# Mutations in a minibinder designed against an HNH nuclease domain-containing protein

Target sequence (HNH nuclease domain-containing protein, possibly a single domain of it): MEALRKKADDLFFEACRKKYGERCLICGRLYDKAHHFFCKGMFQHLRYDLDNGVNLCMTHHSMIHQTGEKKVVENQIIEIRGKDWFNDLRRRANNMPHSFKSKKWYQDNITRLKEYIYEKNQEEKN

Starting 65-residue minibinder: SLEERYGSRYPLYHNLYKIYKPIVNDEPGEDADDPDANVSLEEIRDFLGDDYADFLEFVEAYDAQ

A model of the two together, with the target as the first chain:
Amino acid sequence: MEALRKKADDLFFEACRKKYGERCLICGRLYDKAHHFFCKGMFQHLRYDLDNGVNLCMTHHSMIHQTGEKKVVENQIIEIRGKDWFNDLRRRANNMPHSFKSKKWYQDNITRLKEYIYEKNQEEKN
Amino acid sequence: SLEERYGSRYPLYHNLYKIYKPIVNDEPGEDADDPDANVSLEEIRDFLGDDYADFLEFVEAYDAQ
Repeated sequence: MEALRKKADDLFFEACRKKYGERCLICGRLYDKAHHFFCKGMFQHLRYDLDNGVNLCMTHHSMIHQTGEKKVVENQIIEIRGKDWFNDLRRRANNMPHSFKSKKWYQDNITRLKEYIYEKNQEEKN
Repeated sequence: SLEERYGSRYPLYHNLYKIYKPIVNDEPGEDADDPDANVSLEEIRDFLGDDYADFLEFVEAYDAQ
């Protein structure tokens, strides 16, 4: 299970790079990695949801971990992505499935993420 | 059963319960050494909003069974 999670995690970050580019959503500097807007510790069912990914530079990513700055960064993300994005993602955050984190769940996410990356790679060739 | 009582809310509340209990017991959570996975009580409360009181009733009921 740990190996499947690692593989899915790596694919999620690559898929976020393909979907959102290599620049911080907030400031346009080179990103560090994708941040999970609804954090992966509390919203494990959204761990591989690409709409939950936000590419952030090291500075804005570190602000998520600082008291008083987290809400500022989160509000900036919502302003940029829009309320429709936030409301839809929040609805999905509230809709916890009865079953996830199984071998099949990880494998299904791996398949979906690989397909997304493949499709984006084909678009880049055209 | 609690599953019957809470219906479609049960998966969410059960998952939040497993996160909430270590926090209030001052115990390490599932991914304690990953700061991106860290969860605070404030985050749980902020997410649930008006449902926080209903969730706390769930916690009490779950502990009692």

The site combined a nonpolar patch with several basic side chains. Binder helix 2 lay against target Met42 and Met96 to His98, while Phe47 of binder helix 3 rested on target Phe43, Ala93 and Asn94. Between these helices, an acidic binder loop reached target Arg5, Lys33, Lys40, His61, His65 and Lys101. Helix 3 also formed salt bridges with target Lys70 and Lys71.

All structures and outcomes described here were computed, and none was measured. Each step introduced mutations into the running best, initially the starting design, and was compared with it.

## Step 1: Ile19Asn

In this model, Ile19Asn appeared to leave the binder worse at binding the target. Ile19, in helix 2, had packed against target Met42, whereas asparagine only grazed target Gly41 and Gln44. A polar amide may have been a poor match for this nonpolar neighbourhood. The starting design was retained.

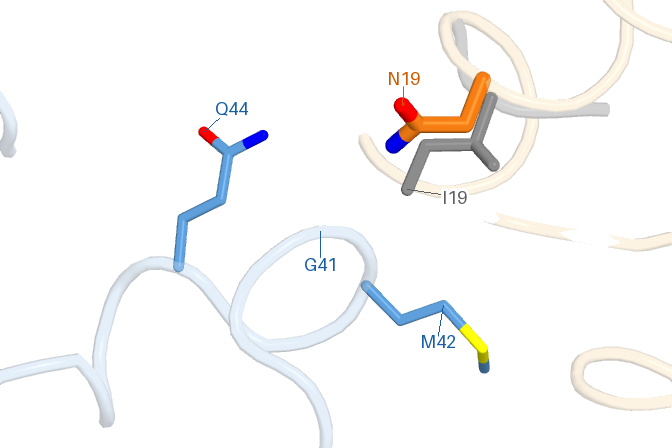
Ile19Asn beside target Gly41, Met42 and Gln44, with the old side chain gray, the new one orange and target residues blue. In every panel, a dashed line is a polar contact in that particular model; the text counts only contacts that most of the models share.

## Step 2: Ile19Val + Pro35Phe + Asp36Tyr

Ile19Val + Pro35Phe + Asp36Tyr impaired predicted binding and was discarded. In the binder loop, Asp36 had formed a salt bridge with target Lys33 and hydrogen bonds with His61 and His65. Uncharged, bulky tyrosine kept none of these, and like Val19 and Phe35 it made only glancing contact around target Gly41. The binder shifted, losing its salt bridges to target Arg5 and Lys101. No one mutation could be held responsible.

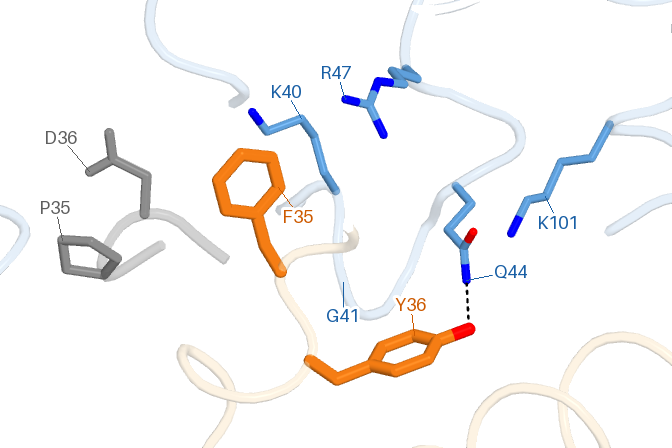
Asp36Tyr and Pro35Phe with target Lys40, Gly41, Gln44, Arg47 and Lys101, the old binder superimposed on the new pose.

## Step 3: Phe47Trp

For Phe47Trp, the predicted change in binding was negligible. The larger ring on helix 3 kept the contacts with target Phe43, Ala93 and Asn94 and added Phe38 and Met42. Elsewhere, binder Asp31 gained a salt bridge to target Arg47, while binder Asp46 lost its bridge to Lys71. The patch seemed to accept either aromatic residue without rewarding extra size, and Phe47 was kept.

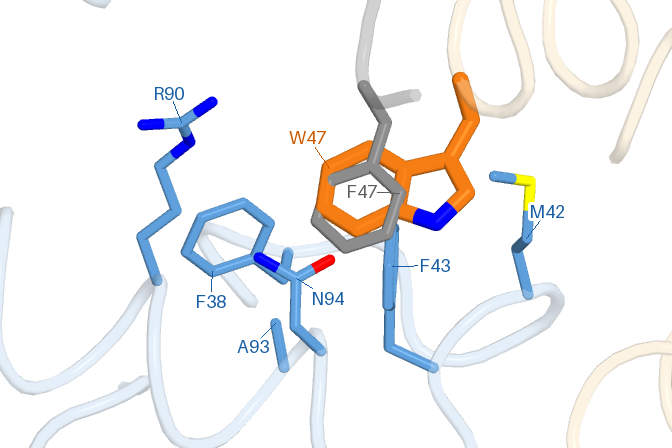
Phe47Trp among target Phe38, Met42, Phe43, Arg90, Ala93 and Asn94.

## Step 4: Pro11Arg + Leu12Gly + Glu30Ala

The Pro11Arg + Leu12Gly + Glu30Ala variant was predicted to associate far less readily than the running best and was dropped. It could not be placed reliably on the target, so its contacts were unknown. Pro11 and Leu12 of helix 2 had together covered target Met96, Pro97 and His98, and loop residue Glu30 had paired with target Lys101. Losing both kinds of contact, with a helix-destabilizing glycine added, plausibly explained the result.

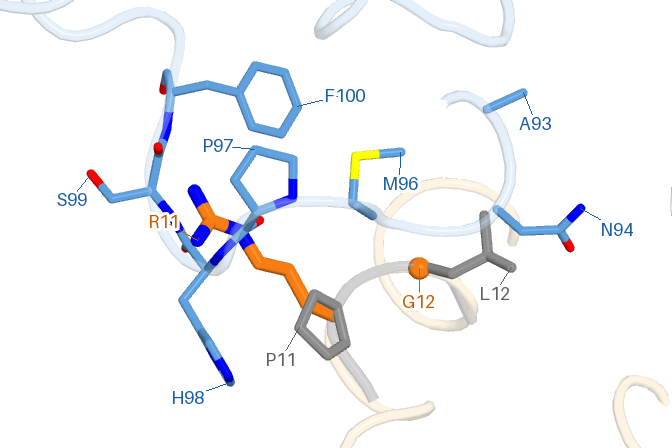
Pro11Arg and Leu12Gly near target Asn94, Met96, Pro97 and His98, the variant superimposed on the earlier design's pose.

## Step 5: Asp31Glu

Next to the running best, the Asp31Glu variant was predicted to bind better, and it became the new running best. Asp31, in the loop, had formed a salt bridge with target Arg5. Glutamate, one methylene longer, packed against Arg5 and bridged to both Arg5 and Arg47. The added reach apparently outweighed the nearby negative charge of target Asp9 and the loss of the bridge from binder Asp46 to target Lys71.

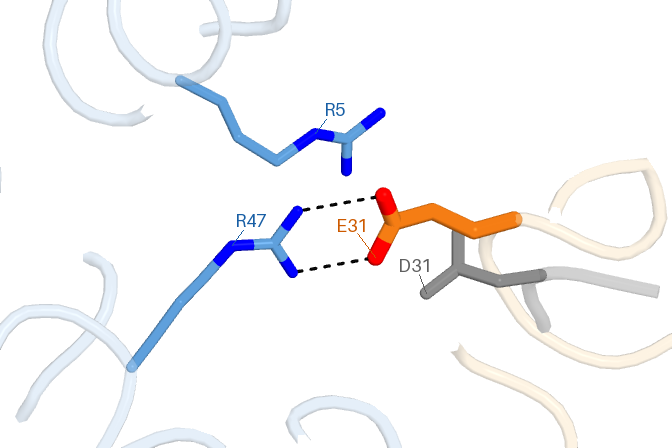
Asp31Glu with target Arg5 and Arg47.

## Step 6: Gly29Pro

Gly29Pro and the running best were about equivalent in predicted binding. Neither residue at this loop position made lasting contact with the target, and stiffening the backbone here brought no evident benefit. Gly29 was retained.

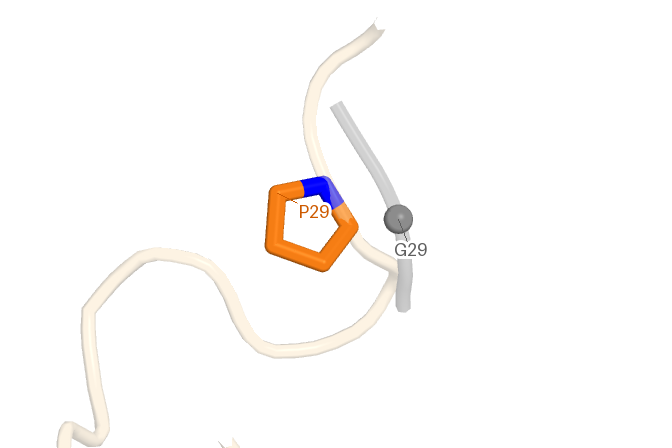
Gly29Pro, with no target residue close enough to be drawn.

## Step 7: Glu31Lys

In the model, Glu31Lys left the binder worse at binding the target, so it was rejected. Lysine had no persistent contact where glutamate had engaged target Arg5 and Arg47, as expected of a positive charge facing arginines. The neighbouring bridge from binder Glu30 to target Lys101 also disappeared. New contacts from binder Asn15 and Phe47 did not make up the difference.

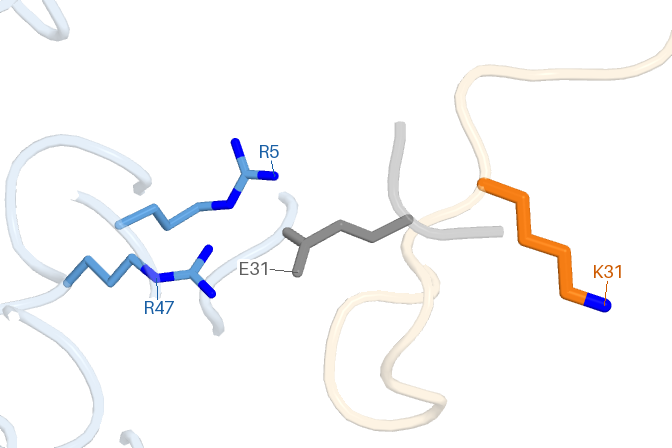
Glu31Lys with target Arg5 and Arg47.

## Step 8: Leu12Phe + Ile19Leu + Val39Gln

Leu12Phe + Ile19Leu + Val39Gln weakened modelled binding and was not kept. In helix 2, Phe12 added target Phe43 to the existing Met96 contact, and Leu19 still lay against Met42. In the loop, Gln39 stayed on target Met42 but exchanged Gly41 for Cys39. Binder Asn15 gained hydrogen bonds, while binder Phe47 moved off target Asn94 and onto Met42. These contacts offered no clear explanation for the decline.

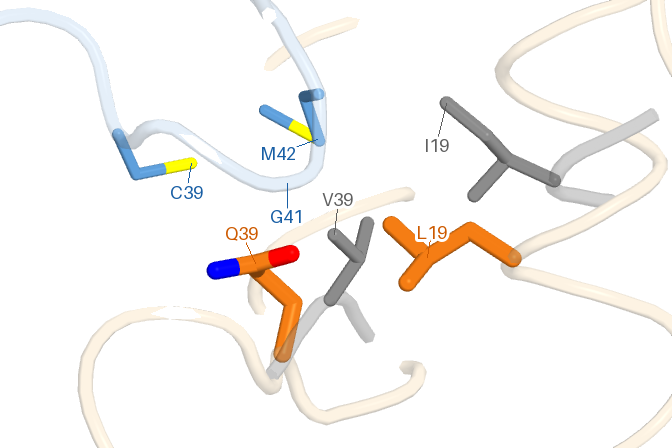
Val39Gln and Ile19Leu beside target Cys39, Gly41 and Met42.

## Step 9: Ile19Ala + Asp36Ser + Asn38Gln

For Ile19Ala + Asp36Ser + Asn38Gln, the predicted change in binding was a large decrease, and the running best stood. Ala19 only skimmed target Gly41 and Met42. Ser36 kept none of the aspartate's bonds to target Lys33, His61 and His65, and Gln38 lost a faint contact with Cys39. The binder also shifted, separating Glu31 from both target arginines. Release of the loop was a likely cause, although the mutations' shares were unresolved.

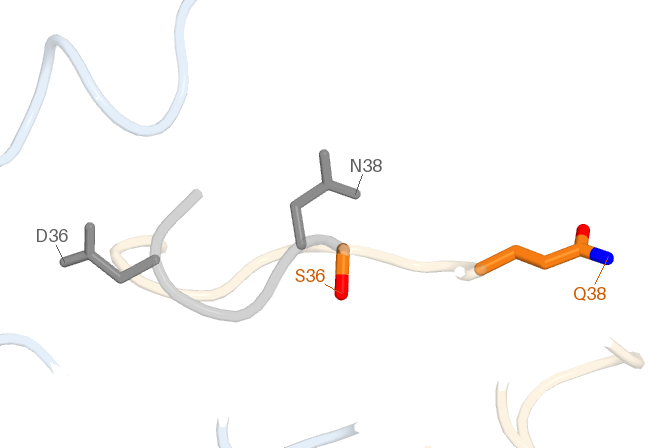
Asp36Ser and Asn38Gln, with the old binder superimposed on the new pose and no target residue near enough to be drawn.

## Step 10: Asp36Gly

The Asp36Gly variant was expected to associate far less readily than the running best and was discarded. Glycine merely brushed target Lys40, leaving Lys33, His61 and His65 without their carboxylate partner. Further along the loop, binder Glu31 lost target Arg47 and replaced binder Glu30 at Lys101. This single mutation suggested that Asp36 both bonded to the target and held the surrounding loop in register.

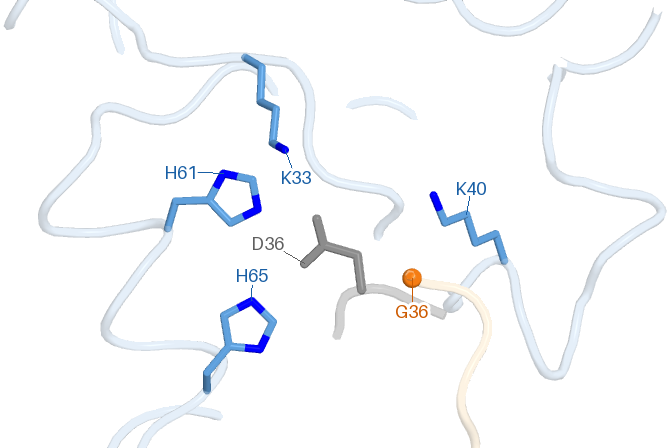
Asp36Gly with target Lys33, Lys40, His61 and His65.

## Step 11: Glu31Asp + Ala37Val + Ile44Leu

Next to the running best, the Glu31Asp + Ala37Val + Ile44Leu variant was predicted to bind far worse and was set aside. The shorter Asp31 reached target Arg5 but not Arg47. Val37 only grazed target Lys40, against which alanine had packed, and Leu44 in helix 3 stayed in marginal contact with Met42. Binder Asp36, though unchanged, lost target Lys33 and His61. The branched valine may have displaced its neighbour, but it was not tested alone.

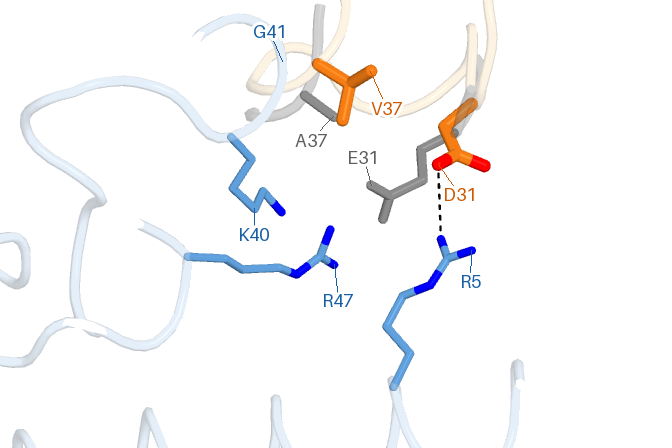
Glu31Asp and Ala37Val with target Arg5, Lys40, Gly41 and Arg47.

## Step 12: Asp34Met

Asp34Met fell below the running best in predicted binding and was not adopted. Asp34, in the loop, had formed a salt bridge with target Lys40, whereas uncharged methionine settled against Gly41. The binder moved, gaining contacts through helix 2 but losing the bridges from Glu30 to target Lys101 and from Glu31 to Arg5. The loop's charge pairs thus seemed to depend on one another.

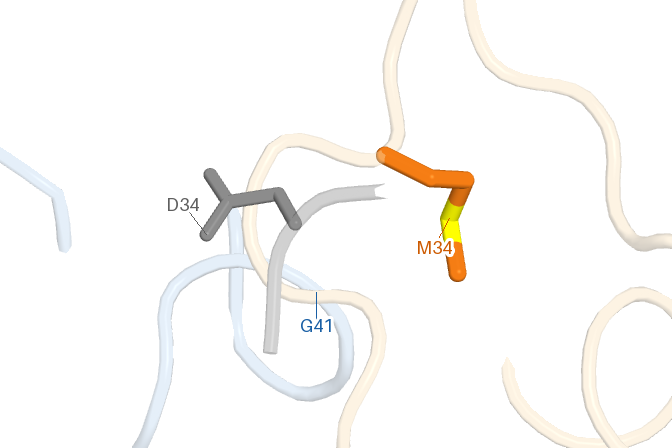
Asp34Met beside target Gly41, the old binder superimposed on the new pose.

## Step 13: Leu12Phe + Glu31Asp + Phe47Glu

In this model, Leu12Phe + Glu31Asp + Phe47Glu appeared to make the binder worse at binding the target, and it was dropped. Phe12 again reached target Phe43 and Met96. Glu47 lay against target Met42 and Phe43 without the ring's contacts to Ala93 and Asn94, placing a charge in a probably unfavorable, nonpolar setting. In a shifted pose, Asp31 left the arginines for target Gln44 and Lys101, and binder Asp33 took over Arg5. Any of the mutations could have contributed.

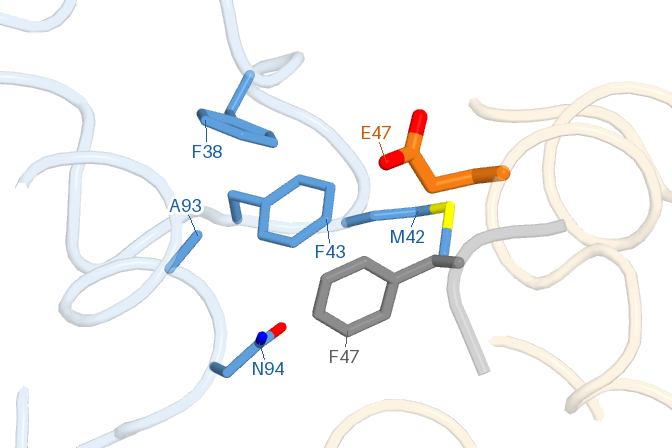
Phe47Glu with target Phe38, Met42, Phe43, Ala93 and Asn94.

## Step 14: Ile19Val + Pro22Leu + Ala37Ser

Ile19Val + Pro22Leu + Ala37Ser improved predicted binding, and all three mutations entered the running best. Their own contacts did not explain the gain. Val19 gave up target Met42, Ser37 touched Lys40 more lightly than alanine had, and position 22 stayed clear of the target. Elsewhere, binder Phe47 gained target Phe38 and Met42, and binder Asp46 regained Lys71. Removing a proline from helix 2 may have helped the helices settle, but no mutation could be credited individually.

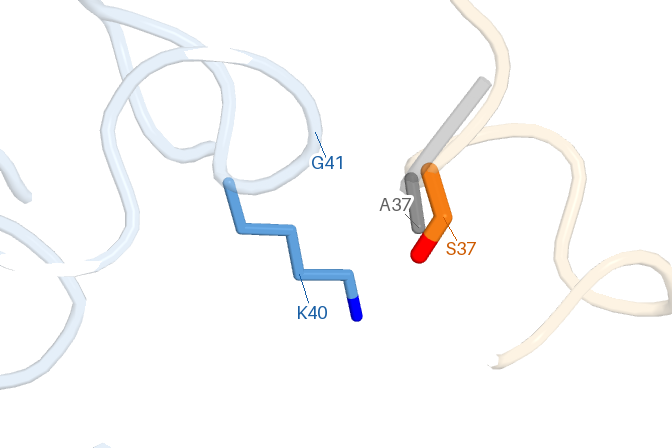
Ala37Ser beside target Lys40 and Gly41.

## Step 15: Glu3Leu + Glu31Gly + Ser37Ala

For Glu3Leu + Glu31Gly + Ser37Ala, the computed change in binding was a steep decrease, and the variant was rejected. Leu3, in helix 1, made only a faint new contact with target His98, and Ala37 resembled serine in grazing Lys40 and Gly41. Gly31 lost both target arginines, and binder Glu30 lost Lys101. Removal of the carboxylate at position 31 was the most plausible cause.

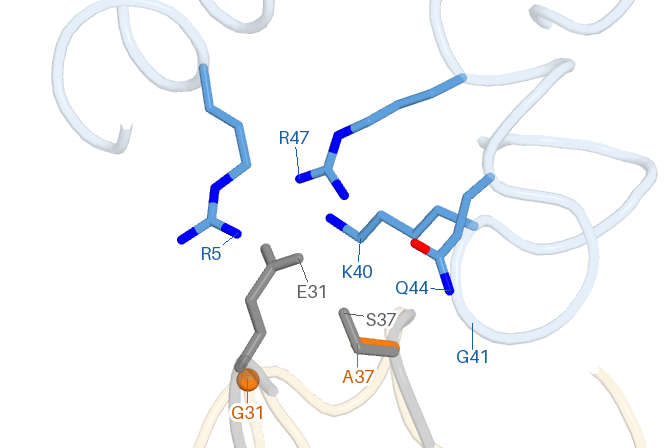
Glu31Gly and Ser37Ala with target Arg5, Lys40, Gly41, Gln44 and Arg47.

## Step 16: Glu31Ala

The Glu31Ala variant was predicted to associate much less readily than the running best, so Glu31 stayed. Alanine had neither the charge nor the length to engage target Arg5 and Arg47, and the bridge from binder Glu30 to target Lys101 broke again. Removing this one acidic group was enough to produce a large modelled loss.

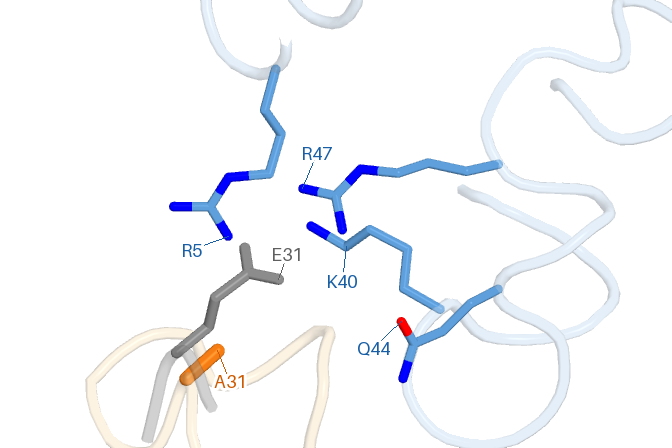
Glu31Ala with target Arg5, Lys40, Gln44 and Arg47.

## Step 17: Leu12Phe

Next to the running best, the Leu12Phe variant was predicted to bind worse and was not kept. Leu12 had packed against target Asn94 and Met96, whereas phenylalanine contacted Phe43 and Met96. Binder Asn15, one helical turn away, lost its hydrogen bond to the backbone of target Met42. The larger ring may have disturbed the seating of helix 2, which could also have contributed in steps 8 and 13.

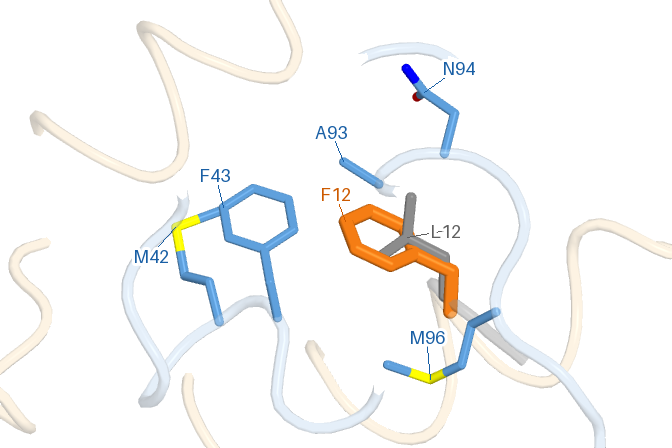
Leu12Phe among target Met42, Phe43, Ala93, Asn94 and Met96.

## Step 18: Leu12Glu

Leu12Glu fell far below the running best in predicted binding and was discarded. Glutamate kept target Asn94 but lost Met96, consistent with a charged group being unsuited to a methionine surface. Binder Pro11 came away from target Pro97, and binder Asp36 traded target Lys33 and His61 for backbone hydrogen bonds with Lys40 and Gly41. The disturbance therefore extended into the loop.

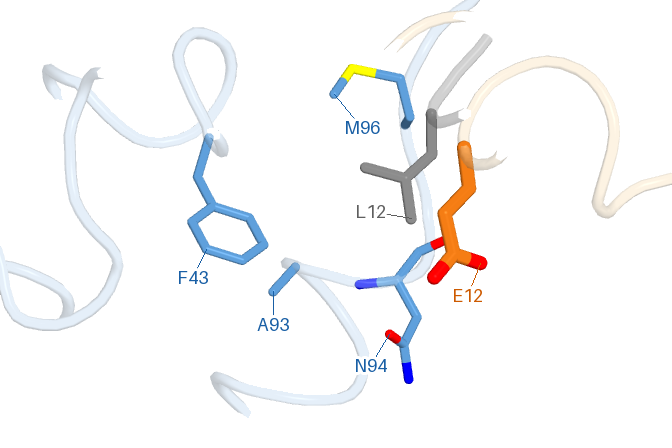
Leu12Glu with target Phe43, Ala93, Asn94 and Met96.

## Step 19: Asp36Tyr + Glu43Gln + Phe47Met

In the model, Asp36Tyr + Glu43Gln + Phe47Met left the binder far worse at binding the target, and it was rejected. No dependable bound arrangement emerged. The mutations removed the carboxylate that had held target Lys33, His61 and His65, the charge paired with Lys70, and the ring resting on the patch around Phe43. Their combined loss probably left too little to orient the binder.

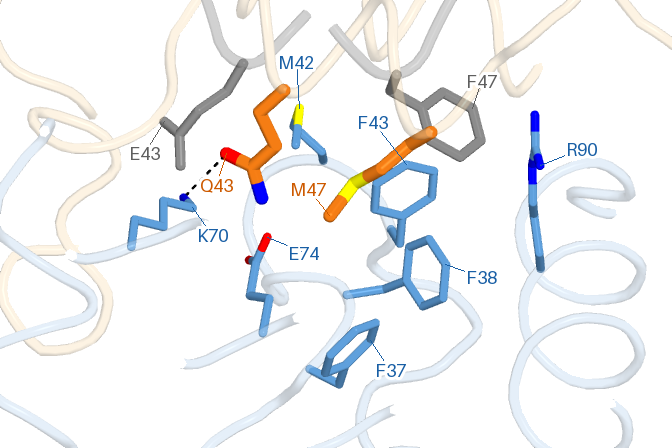
Phe47Met and Glu43Gln near target Phe38, Met42, Phe43, Lys70 and Arg90.

## The final design

The best design overall came from step 14 and carried Ile19Val + Pro22Leu + Asp31Glu + Ala37Ser relative to the start. It was predicted to bind far better than the starting design, and its interface was modelled with confidence.

Final binder sequence: SLEERYGSRYPLYHNLYKVYKLIVNDEPGEEADDPDSNVSLEEIRDFLGDDYADFLEFVEAYDAQ

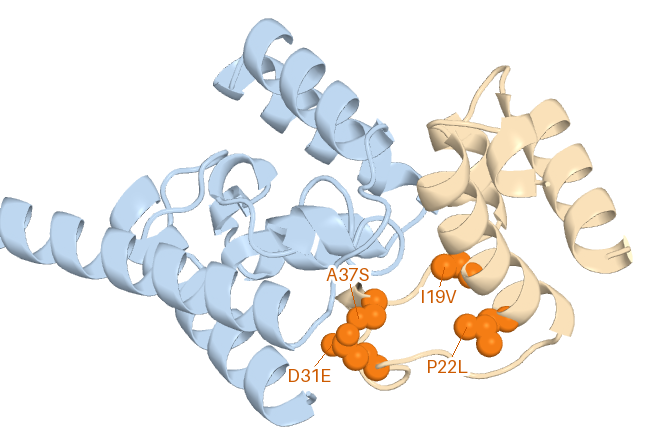
The whole final complex, with the target pale blue, the binder pale orange and side chains that differ from the start shown as orange spheres.

## What the predictions favored at this site

The predictions favored an acidic binder loop matched to the target's basic residues. The clearest preferences were for Glu31, long enough to span target Arg5 and Arg47, and Asp36, facing target Lys33, His61 and His65. Asp34 was also favored, opposite target Lys40. Binder Glu30, Glu43 and Asp46 paired with target Lys101, Lys70 and Lys71, respectively, although none was mutated alone.

On the nonpolar patch, the predictions favored leucine at binder position 12 against target Met96, and an aromatic ring at position 47 against target Phe43 and its neighbours, where tryptophan did about as well as phenylalanine. Binder Pro11, Asn15, Leu16, Val39 and Ile44 completed the contacts around target Met42 and Met96. Position 19 did not need to touch Met42, since the final valine did not.

The changes to avoid, according to the predictions, were loss of the negative charge at binder positions 31, 34 or 36, shortening or charge reversal at 31, phenylalanine or glutamate at 12, and asparagine at 19.